The target is a peptidase C39 domain-containing protein from Paraburkholderia: MQHVRQINANDCGIAVAAMLTGRAYRTTMRAAGFTPHREEGLYVSEMIALLSGLTGREWKEWKTVAAGRLTLRETAFPDGVAVVIGRRTGVPFGHWIAIRKGMAYDPELRAPLPMDDYPRGHWRVLRVVICGGP

The starting design is a 93-residue minibinder: SSLLILIKFILAEDRAESEKDIKFTWKMAVEQYGLDVSFEEFKKINNLLAKNEEKVIKFLKKKFGDKYKYSSASFIRDNLSDEDVEELYKLIK

Here is the predicted structure of the unmutated complex.
């Protein structure tokens, strides 16, 4: 999977969708109806719609028993997921990353890292979006 | 200054609570962001901020309002002024 960095502070979800779909960043942004001046990042419902529309496959929220309680390193994911992570300090800042083949693809970093070497591996898993199949 | 840059980095990346997580965050600061800081200095500032977590959270809420809930680390870093950080540092040092 080719690593894609976010262009703006609030478009990490666009970068994640571009990585997971192999689509160009600009195509992904247009498909989402996402504008550079938008204050908030992608909502989970918008990510689901975006990934489903771009791939022609059903994406859905993956409900885990430990949502919000487990760190990223503590969570076992299906392959090829979009994840919202947040800080541990009781101040939730939602941030989109992609996970594939044990690698963390963080749009704020230059390159993907193995989960064991990912500096935000201690951040909490808030929400997960998976490909649910046909 | 290098101290203000370090404080902004740790404010944006969260205060790590274990030496293992402090080390991971320090490695990112040096390797990904090019900060010129020793692990011991990084750990010292991380622990100062962590010890004052209530004041740090109050400062972040005052600066960013409730919208900080959905903000990335880069957004927080890019929107902290040197003056804001100096004010916080004076309160906690």
């Amino acid at each position: 999977m080719q690593h894609v960095r976010q262009i703006n502070a609030n478009d990490c979800g666009i970068a994640v969708a571009a990585m997971l779909t192999g689509r160009a960043y600009r195509t992904t942004m247009r498909a989402a109806g996402f504008t550079p001046h938008r204050e908030e990042g992608l909502y989970v419902s918008e990510m689901i719609a975006l990934l489903s529309g771009l791939t022609g496959r059903e994406w859905k929220e993956w409900k885990t028993v430990a949502a919000g309680r487990l760190t990223l390193r503590e969570t076992a994911f299906p392959d090829g997921v979009a994840v919202v992570i947040g800080r541990r300090t009781g101040v939730p800042f939602g941030h989109w990353i992609a996970i594939r083949k044990g690698m963390a693809y963080d749009p704020e970093l230059r390159a993907p890292l193995p989960m064991d070497d990912y500096p935000r591996g201690h951040w909490r898993v808030l929400r997960v979006v998976i490909c649910g199949g046909p | 200054s290098s101290l203000l840059i370090l404080i902004k980095f740790i404010l944006a990346e969260d205060r790590a609570e274990s030496e293992k997580d402090i080390k991971f965050t320090w490695k990112m600061a040096v390797e990904q962001y090019g900060l010129d800081v020793s692990f011991e200095e990084f750990k010292k500032i991380n622990n100062l901020l962590a010890k004052n977590e209530e004041k740090v959270i109050k400062f972040l809420k005052k600066k960013f309002g409730d919208k900080y809930k959905y903000s990335s680390a880069s957004f927080i870093r890019d929107n902290l002024s040197d003056e804001d950080v100096e004010e916080l540092y004076k309160l906690i040092k």

The site is made mostly of target loops, including Arg87 to Gly94, Glu108 to Arg110 and Tyr118 to Trp123, and mixes charged and nonpolar side chains. All structures, and all judgments of whether binding rises, falls or holds, are computed rather than measured. Each round mutates the binder and is compared with the baseline, the best design so far.

Problem: Indicate whether Ser71Lys, in a binder loop, raises, lowers or preserves predicted binding.

Solution: It lowers it. Neither the starting design nor the mutant settles into a reliable pose, so contacts cannot explain the drop. Ser71 stays.

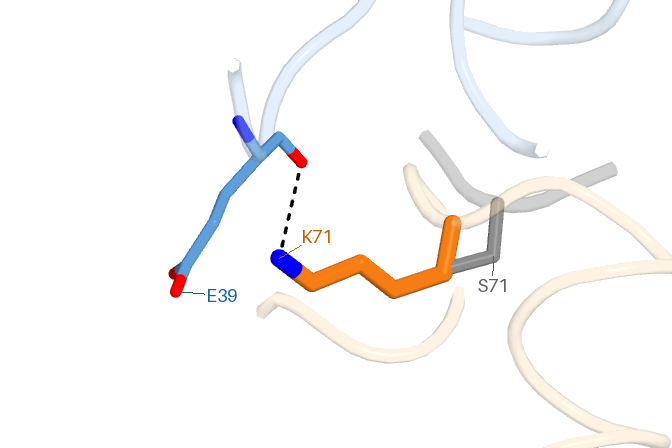
Ser71Lys near target Glu39, with the old side chain gray, the new one orange and target residues blue. Throughout, dashed lines are the polar contacts of just the one model drawn; the text goes by what most predictions agree on, which may be fewer bonds.

Problem: Is binding lost with Ala12Gly in helix 1 together with Lys69Leu in a loop?

Solution: Yes, predicted binding declines. The pose is still uncertain, and neither mutation can be blamed individually. Both are discarded.

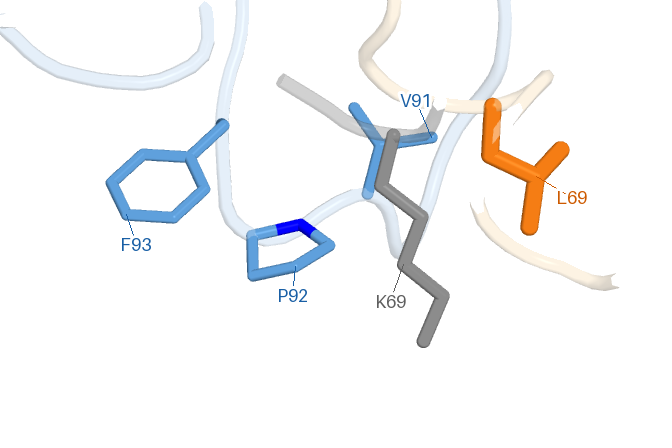
Lys69Leu with target Val91, Pro92 and Phe93.

Problem: Does the loop mutation Tyr68Trp confer improved recognition of the target?

Solution: Yes, predicted recognition improves. A credible pose emerges, with Trp68 lying against target Val91 and Pro92. The larger indole ring probably covers these nonpolar residues better than tyrosine can. This becomes the baseline.

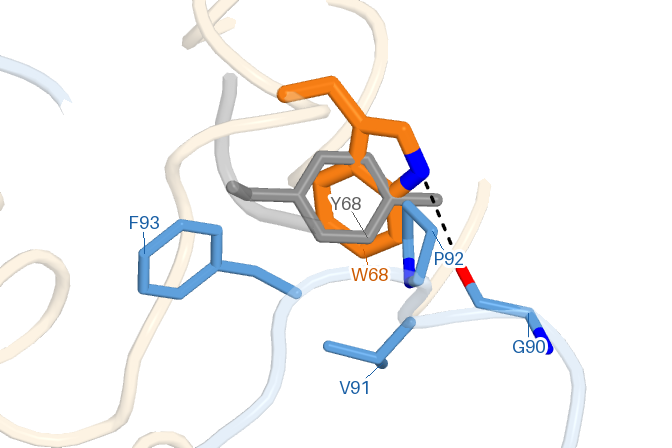
Tyr68Trp with target Gly90, Val91, Pro92 and Phe93.

Problem: Is Gln32Met, in helix 2, harmful or helpful?

Solution: Very harmful, by prediction. Gln32 rests on target Leu109 and hydrogen-bonds to the backbone of target Arg110; with methionine, the pose becomes unreliable. Methionine has similar reach but no amide, which suggests that the hydrogen bond matters. Gln32 stays.

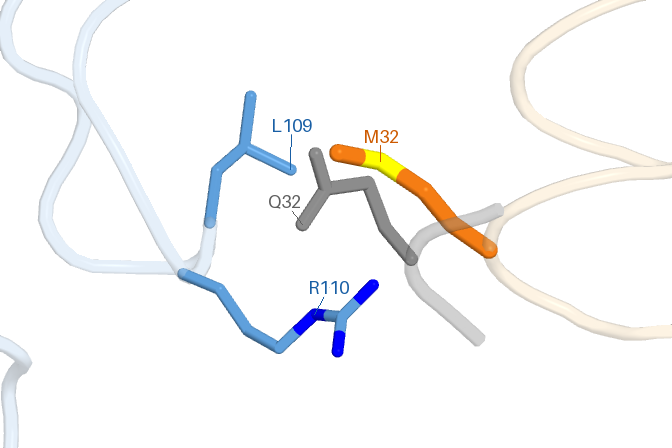
Gln32Met with target Leu109 and Arg110.

Problem: Is binding impaired by Glu13Phe in helix 1?

Solution: Yes, predicted binding is severely impaired. Glu13 forms a salt bridge with target Arg120, although it also lies near the like-charged target Glu108. Phenylalanine leaves no dependable pose, plausibly because a bulky, uncharged ring cannot replace that pairing. Glu13 stays.

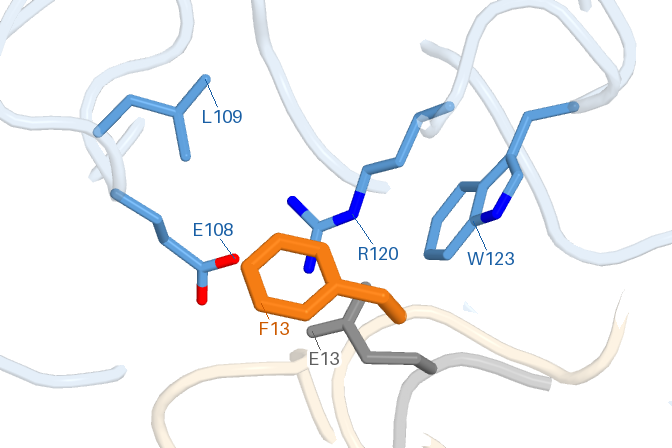
Glu13Phe with target Glu108, Leu109, Arg120 and Trp123.

Problem: What's the binding verdict on Arg77Lys in helix 4?

Solution: Unfavorable: weaker predicted binding. Arg77 makes a salt bridge with target Glu108 while sitting near target Arg120. Lysine keeps the charge, yet the pose becomes uncertain, so arginine's reach or broad guanidinium group may count. Arg77 stays.

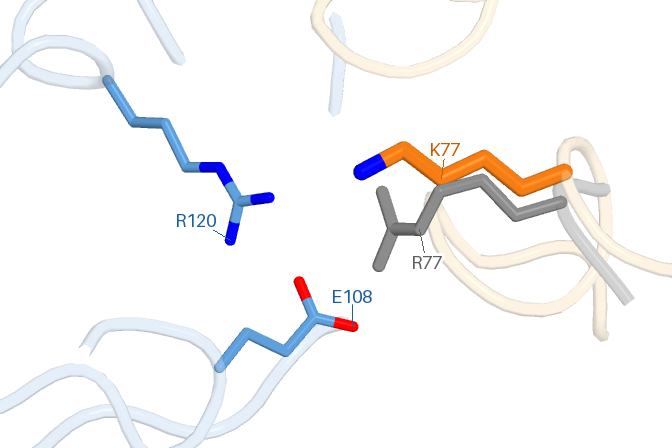
Arg77Lys with target Glu108 and Arg120.

Problem: Indicate whether Phe24Asn, in helix 2, raises, lowers or preserves predicted binding.

Solution: It raises it. Phe24 lies against target Asp116, Asp117 and Pro119. Asn24 still touches the latter two and hydrogen-bonds to the Asp116 backbone, while binder Lys20 gains packing and a salt bridge with Asp116. A small amide seems to suit this acidic patch better than a hydrophobic ring. The gain comes even though binder Trp68 leaves target Val91 and Pro92, and binder Tyr70 leaves target Glu40. Asn24 joins the baseline.

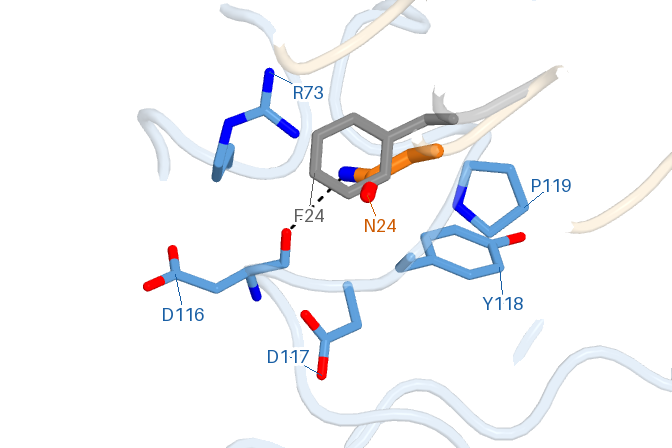
Phe24Asn with target Arg73 and Asp116 to Pro119.

Problem: Is binding lost with Lys20Leu in helix 2?

Solution: No, it's predicted to be preserved. Lys20 pairs with target Asp116 but also approaches the positive target Arg73. Leucine only grazes both, so losing an attraction may be offset by losing a repulsion. The hydrogen bond from binder Ser74 to target Glu108 also disappears. The baseline stands.

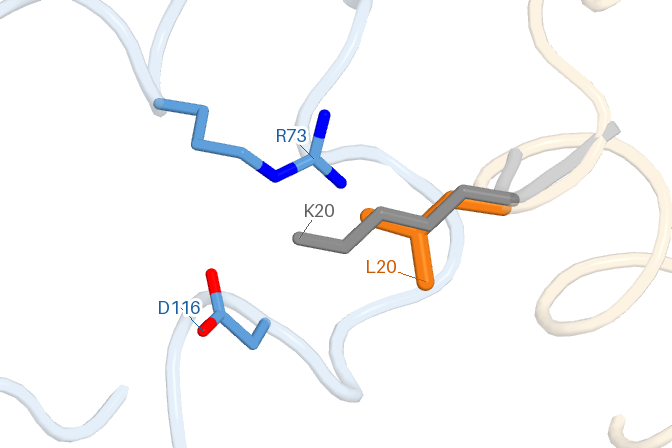
Lys20Leu with target Arg73 and Asp116.

Problem: Does Asp21Ser, in helix 2, confer improved recognition of the target?

Solution: No; predicted recognition is essentially unaffected. Serine keeps aspartate's contact with target His122 but gives up its salt bridge with target Arg73. Binder Lys20 is no longer close to that arginine, which may compensate. Asp21 stays.

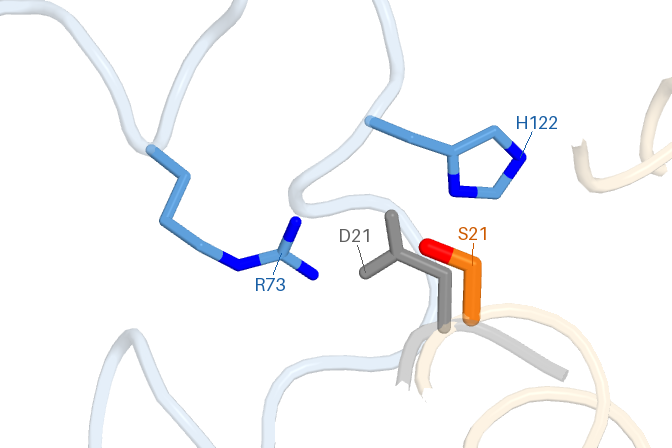
Asp21Ser with target Arg73 and His122.

Problem: Is Lys20Ala harmful or helpful?

Solution: Neither, the prediction suggests. Alanine makes no lasting target contact, shedding both the bridge to target Asp116 and the proximity to target Arg73. Elsewhere, binder Trp68 returns to target Val91 and Pro92, while binder Ser74 loses its bond to target Glu108. Lysine again looks dispensable, but with no gain the baseline keeps it.

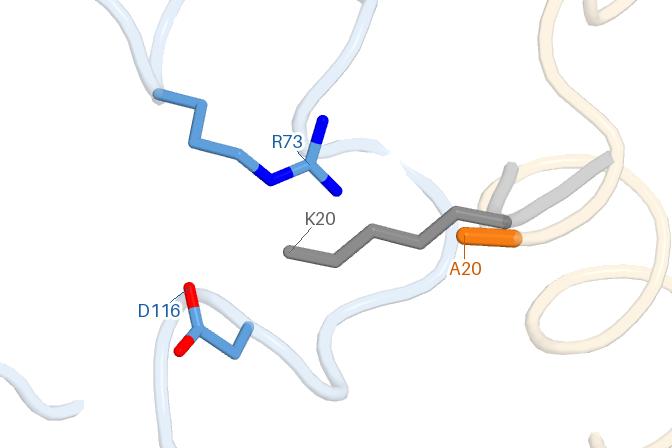
Lys20Ala with target Arg73 and Asp116.

Problem: Is binding impaired by Ala12Leu in helix 1 combined with Lys20Met in helix 2?

Solution: Yes, it's predicted to be impaired. Position 12 keeps its backbone hydrogen bond to target Arg87, and Met20 rests on target Arg73 instead of pairing with target Asp116. Binder Ser71 and Ser74 lose hydrogen bonds to target Arg87 and Glu108, respectively. Since other uncharged residues are tolerated at 20, Leu12 is a suspect, but neither mutation is tested alone. Both are dropped.

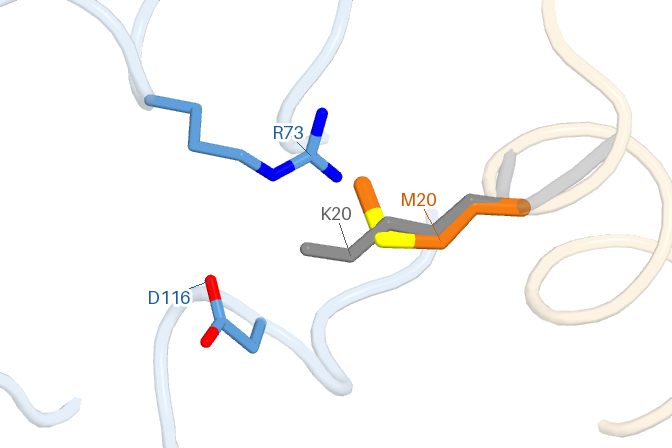
Lys20Met with target Arg73 and Asp116.

Problem: What's the binding verdict on Met28Lys in helix 2?

Solution: Indifferent: no real change in predicted binding. Met28 touches target Leu109 and Pro119; lysine keeps Pro119 but brings positive charge near target Arg120. Binder Gln32 loses its hold on target Leu109 and Arg110, while the backbone of binder Glu13 gains a hydrogen bond to target His122. Such trades may cancel. Met28 stays.

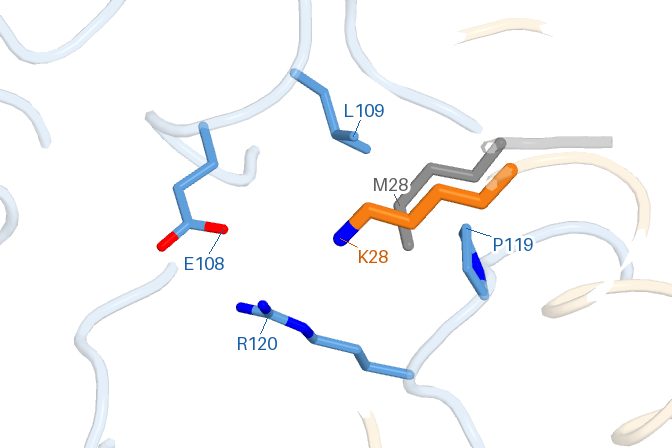
Met28Lys with target Glu108, Leu109, Pro119 and Arg120.

Problem: Indicate whether Thr25Met in helix 2, together with Lys69Ser in a loop, raises, lowers or preserves predicted binding.

Solution: The pair raises it. Thr25 only brushes target Pro119 and His122, whereas the longer, flexible methionine settles against both rings. Lys69 skims target Thr89 to Val91, whereas Ser69 hydrogen-bonds through its backbone to target Arg87. Either could supply the gain, and both enter the baseline.

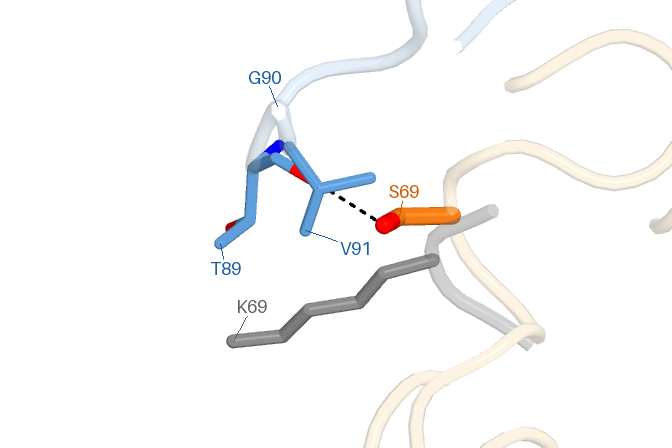
Lys69Ser with target Thr89, Gly90 and Val91.

Problem: Is binding lost with Ala73Pro and Phe75Glu, both in helix 4?

Solution: No, predicted binding is gained. Ala73 hardly reaches target Arg87, Glu108 and Arg120, while Pro73 nestles against target Phe93 and Trp123. Proline packs well on aromatic rings and often suits the start of a helix. Neither residue at 75 holds a steady target contact. The contacts point toward proline, though its effect is not isolated. Both mutations are kept.

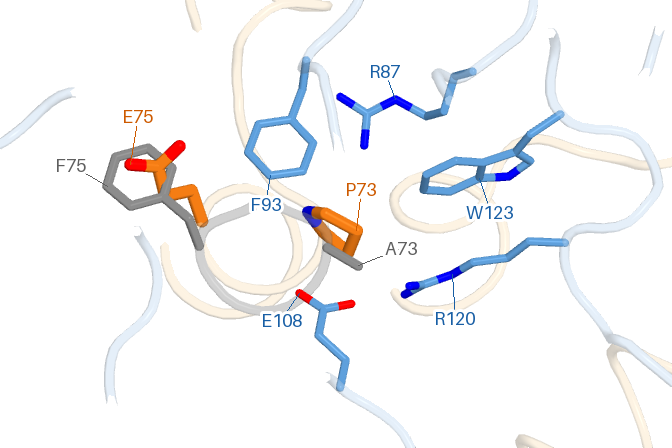
Ala73Pro and Phe75Glu with target Arg87, Phe93, Glu108, Arg120 and Trp123.

Problem: Does the loop mutation Ser72Leu confer improved recognition of the target?

Solution: No, predicted recognition worsens sharply. Ser72 sits against target Phe93, whereas leucine contacts target Ala9, and the backbone hydrogen bond between binder Ser69 and target Phe93 disappears. The bulkier side chain probably disturbs the close fit of the two loops. Ser72 stays.

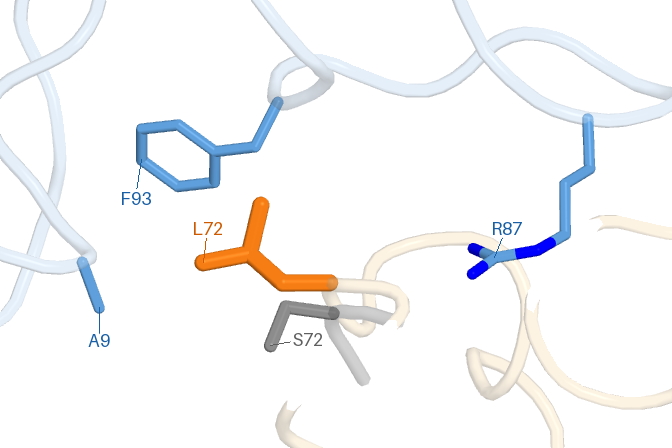
Ser72Leu with target Ala9, Arg87 and Phe93.

Problem: Is the pair of loop mutations Arg15Met and Ser18Asp harmful or helpful?

Solution: Helpful, according to the prediction. Arg15 lies near the like-charged target Arg88; neutral Met15 packs against target Thr89. Position 18 has no steady target contact either way. The pose shifts, and target Arg87 gains a salt bridge with binder Asp14 and a hydrogen bond with the backbone of binder Leu11. Making the binder less positive may suit this arginine-bearing target loop, but the credit cannot be divided. Both are carried forward.

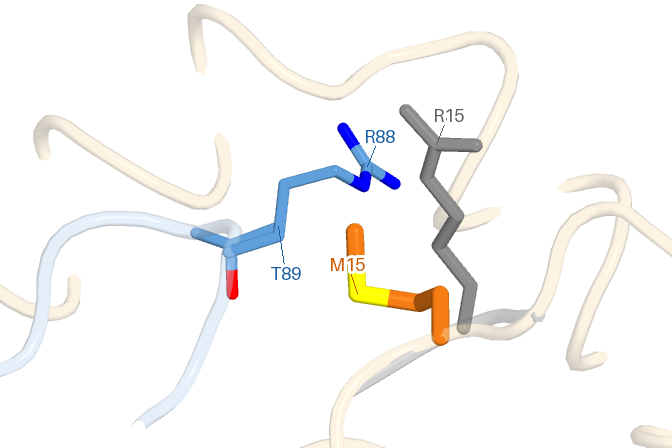
Arg15Met with target Arg88 and Thr89.

Problem: Is binding impaired by Glu75Arg in helix 4?

Solution: Not at all; predicted binding is enhanced. In the current pose Glu75 touches target Phe93. Arginine keeps that contact and also reaches target Ala9, perhaps helped by its length and the tendency of guanidinium to favor aromatic rings. Elsewhere, binder Ile57 meets target Gly90 and binder Tyr70 leaves target Val44. Arg75 is kept.

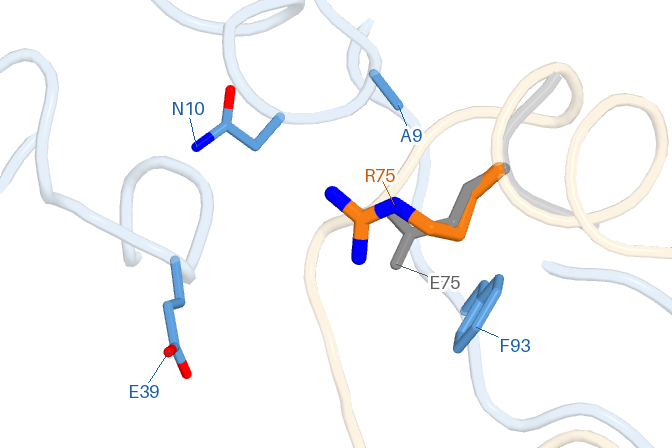
Glu75Arg with target Ala9, Asn10, Glu39 and Phe93.

The best design overall carries Arg15Met, Ser18Asp, Phe24Asn, Thr25Met, Tyr68Trp, Lys69Ser, Ala73Pro and Phe75Arg. It has a confidently modelled interface and far better predicted binding than the start: SSLLILIKFILAEDMAEDEKDIKNMWKMAVEQYGLDVSFEEFKKINNLLAKNEEKVIKFLKKKFGDKWSYSSPSRIRDNLSDEDVEELYKLIK

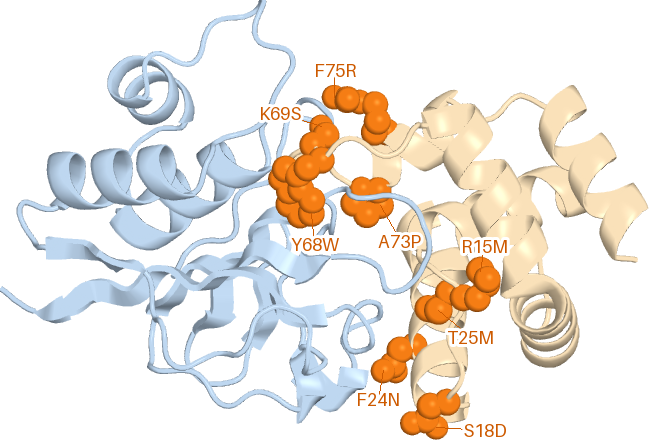
The final complex, with the target pale blue, the binder pale orange and side chains that differ from the start as orange spheres.

The predictions favor a binder that lays a loop closely along target Pro92 to His95. In the final model, binder residues 69 to 72 make backbone hydrogen bonds to the target, with tryptophan at 68 covering nonpolar surface, a small serine at 72 and a long arginine at 75 against target Phe93. Proline at 73 and serine at 69 also fit, though each arrives with a second mutation.

Elsewhere, the predictions favor matched polar groups: binder Glu13 for target Arg120, and amides at binder 24 and 32 for the target backbone at Asp116 and Arg110. Methionine at binder 25 suits target Pro119 and His122, and acidic binder residues, rather than an arginine at 15, accompany the improved fit to target Arg87 and Arg88. Binder positions 20, 21 and 28 tolerate the single substitutions tried, so not every salt bridge is essential. The changes to avoid most are hydrophobic replacements for binder Glu13, Gln32 and Ser72. Lysine at 71 or 77 is also disfavored, on evidence from early, uncertain poses.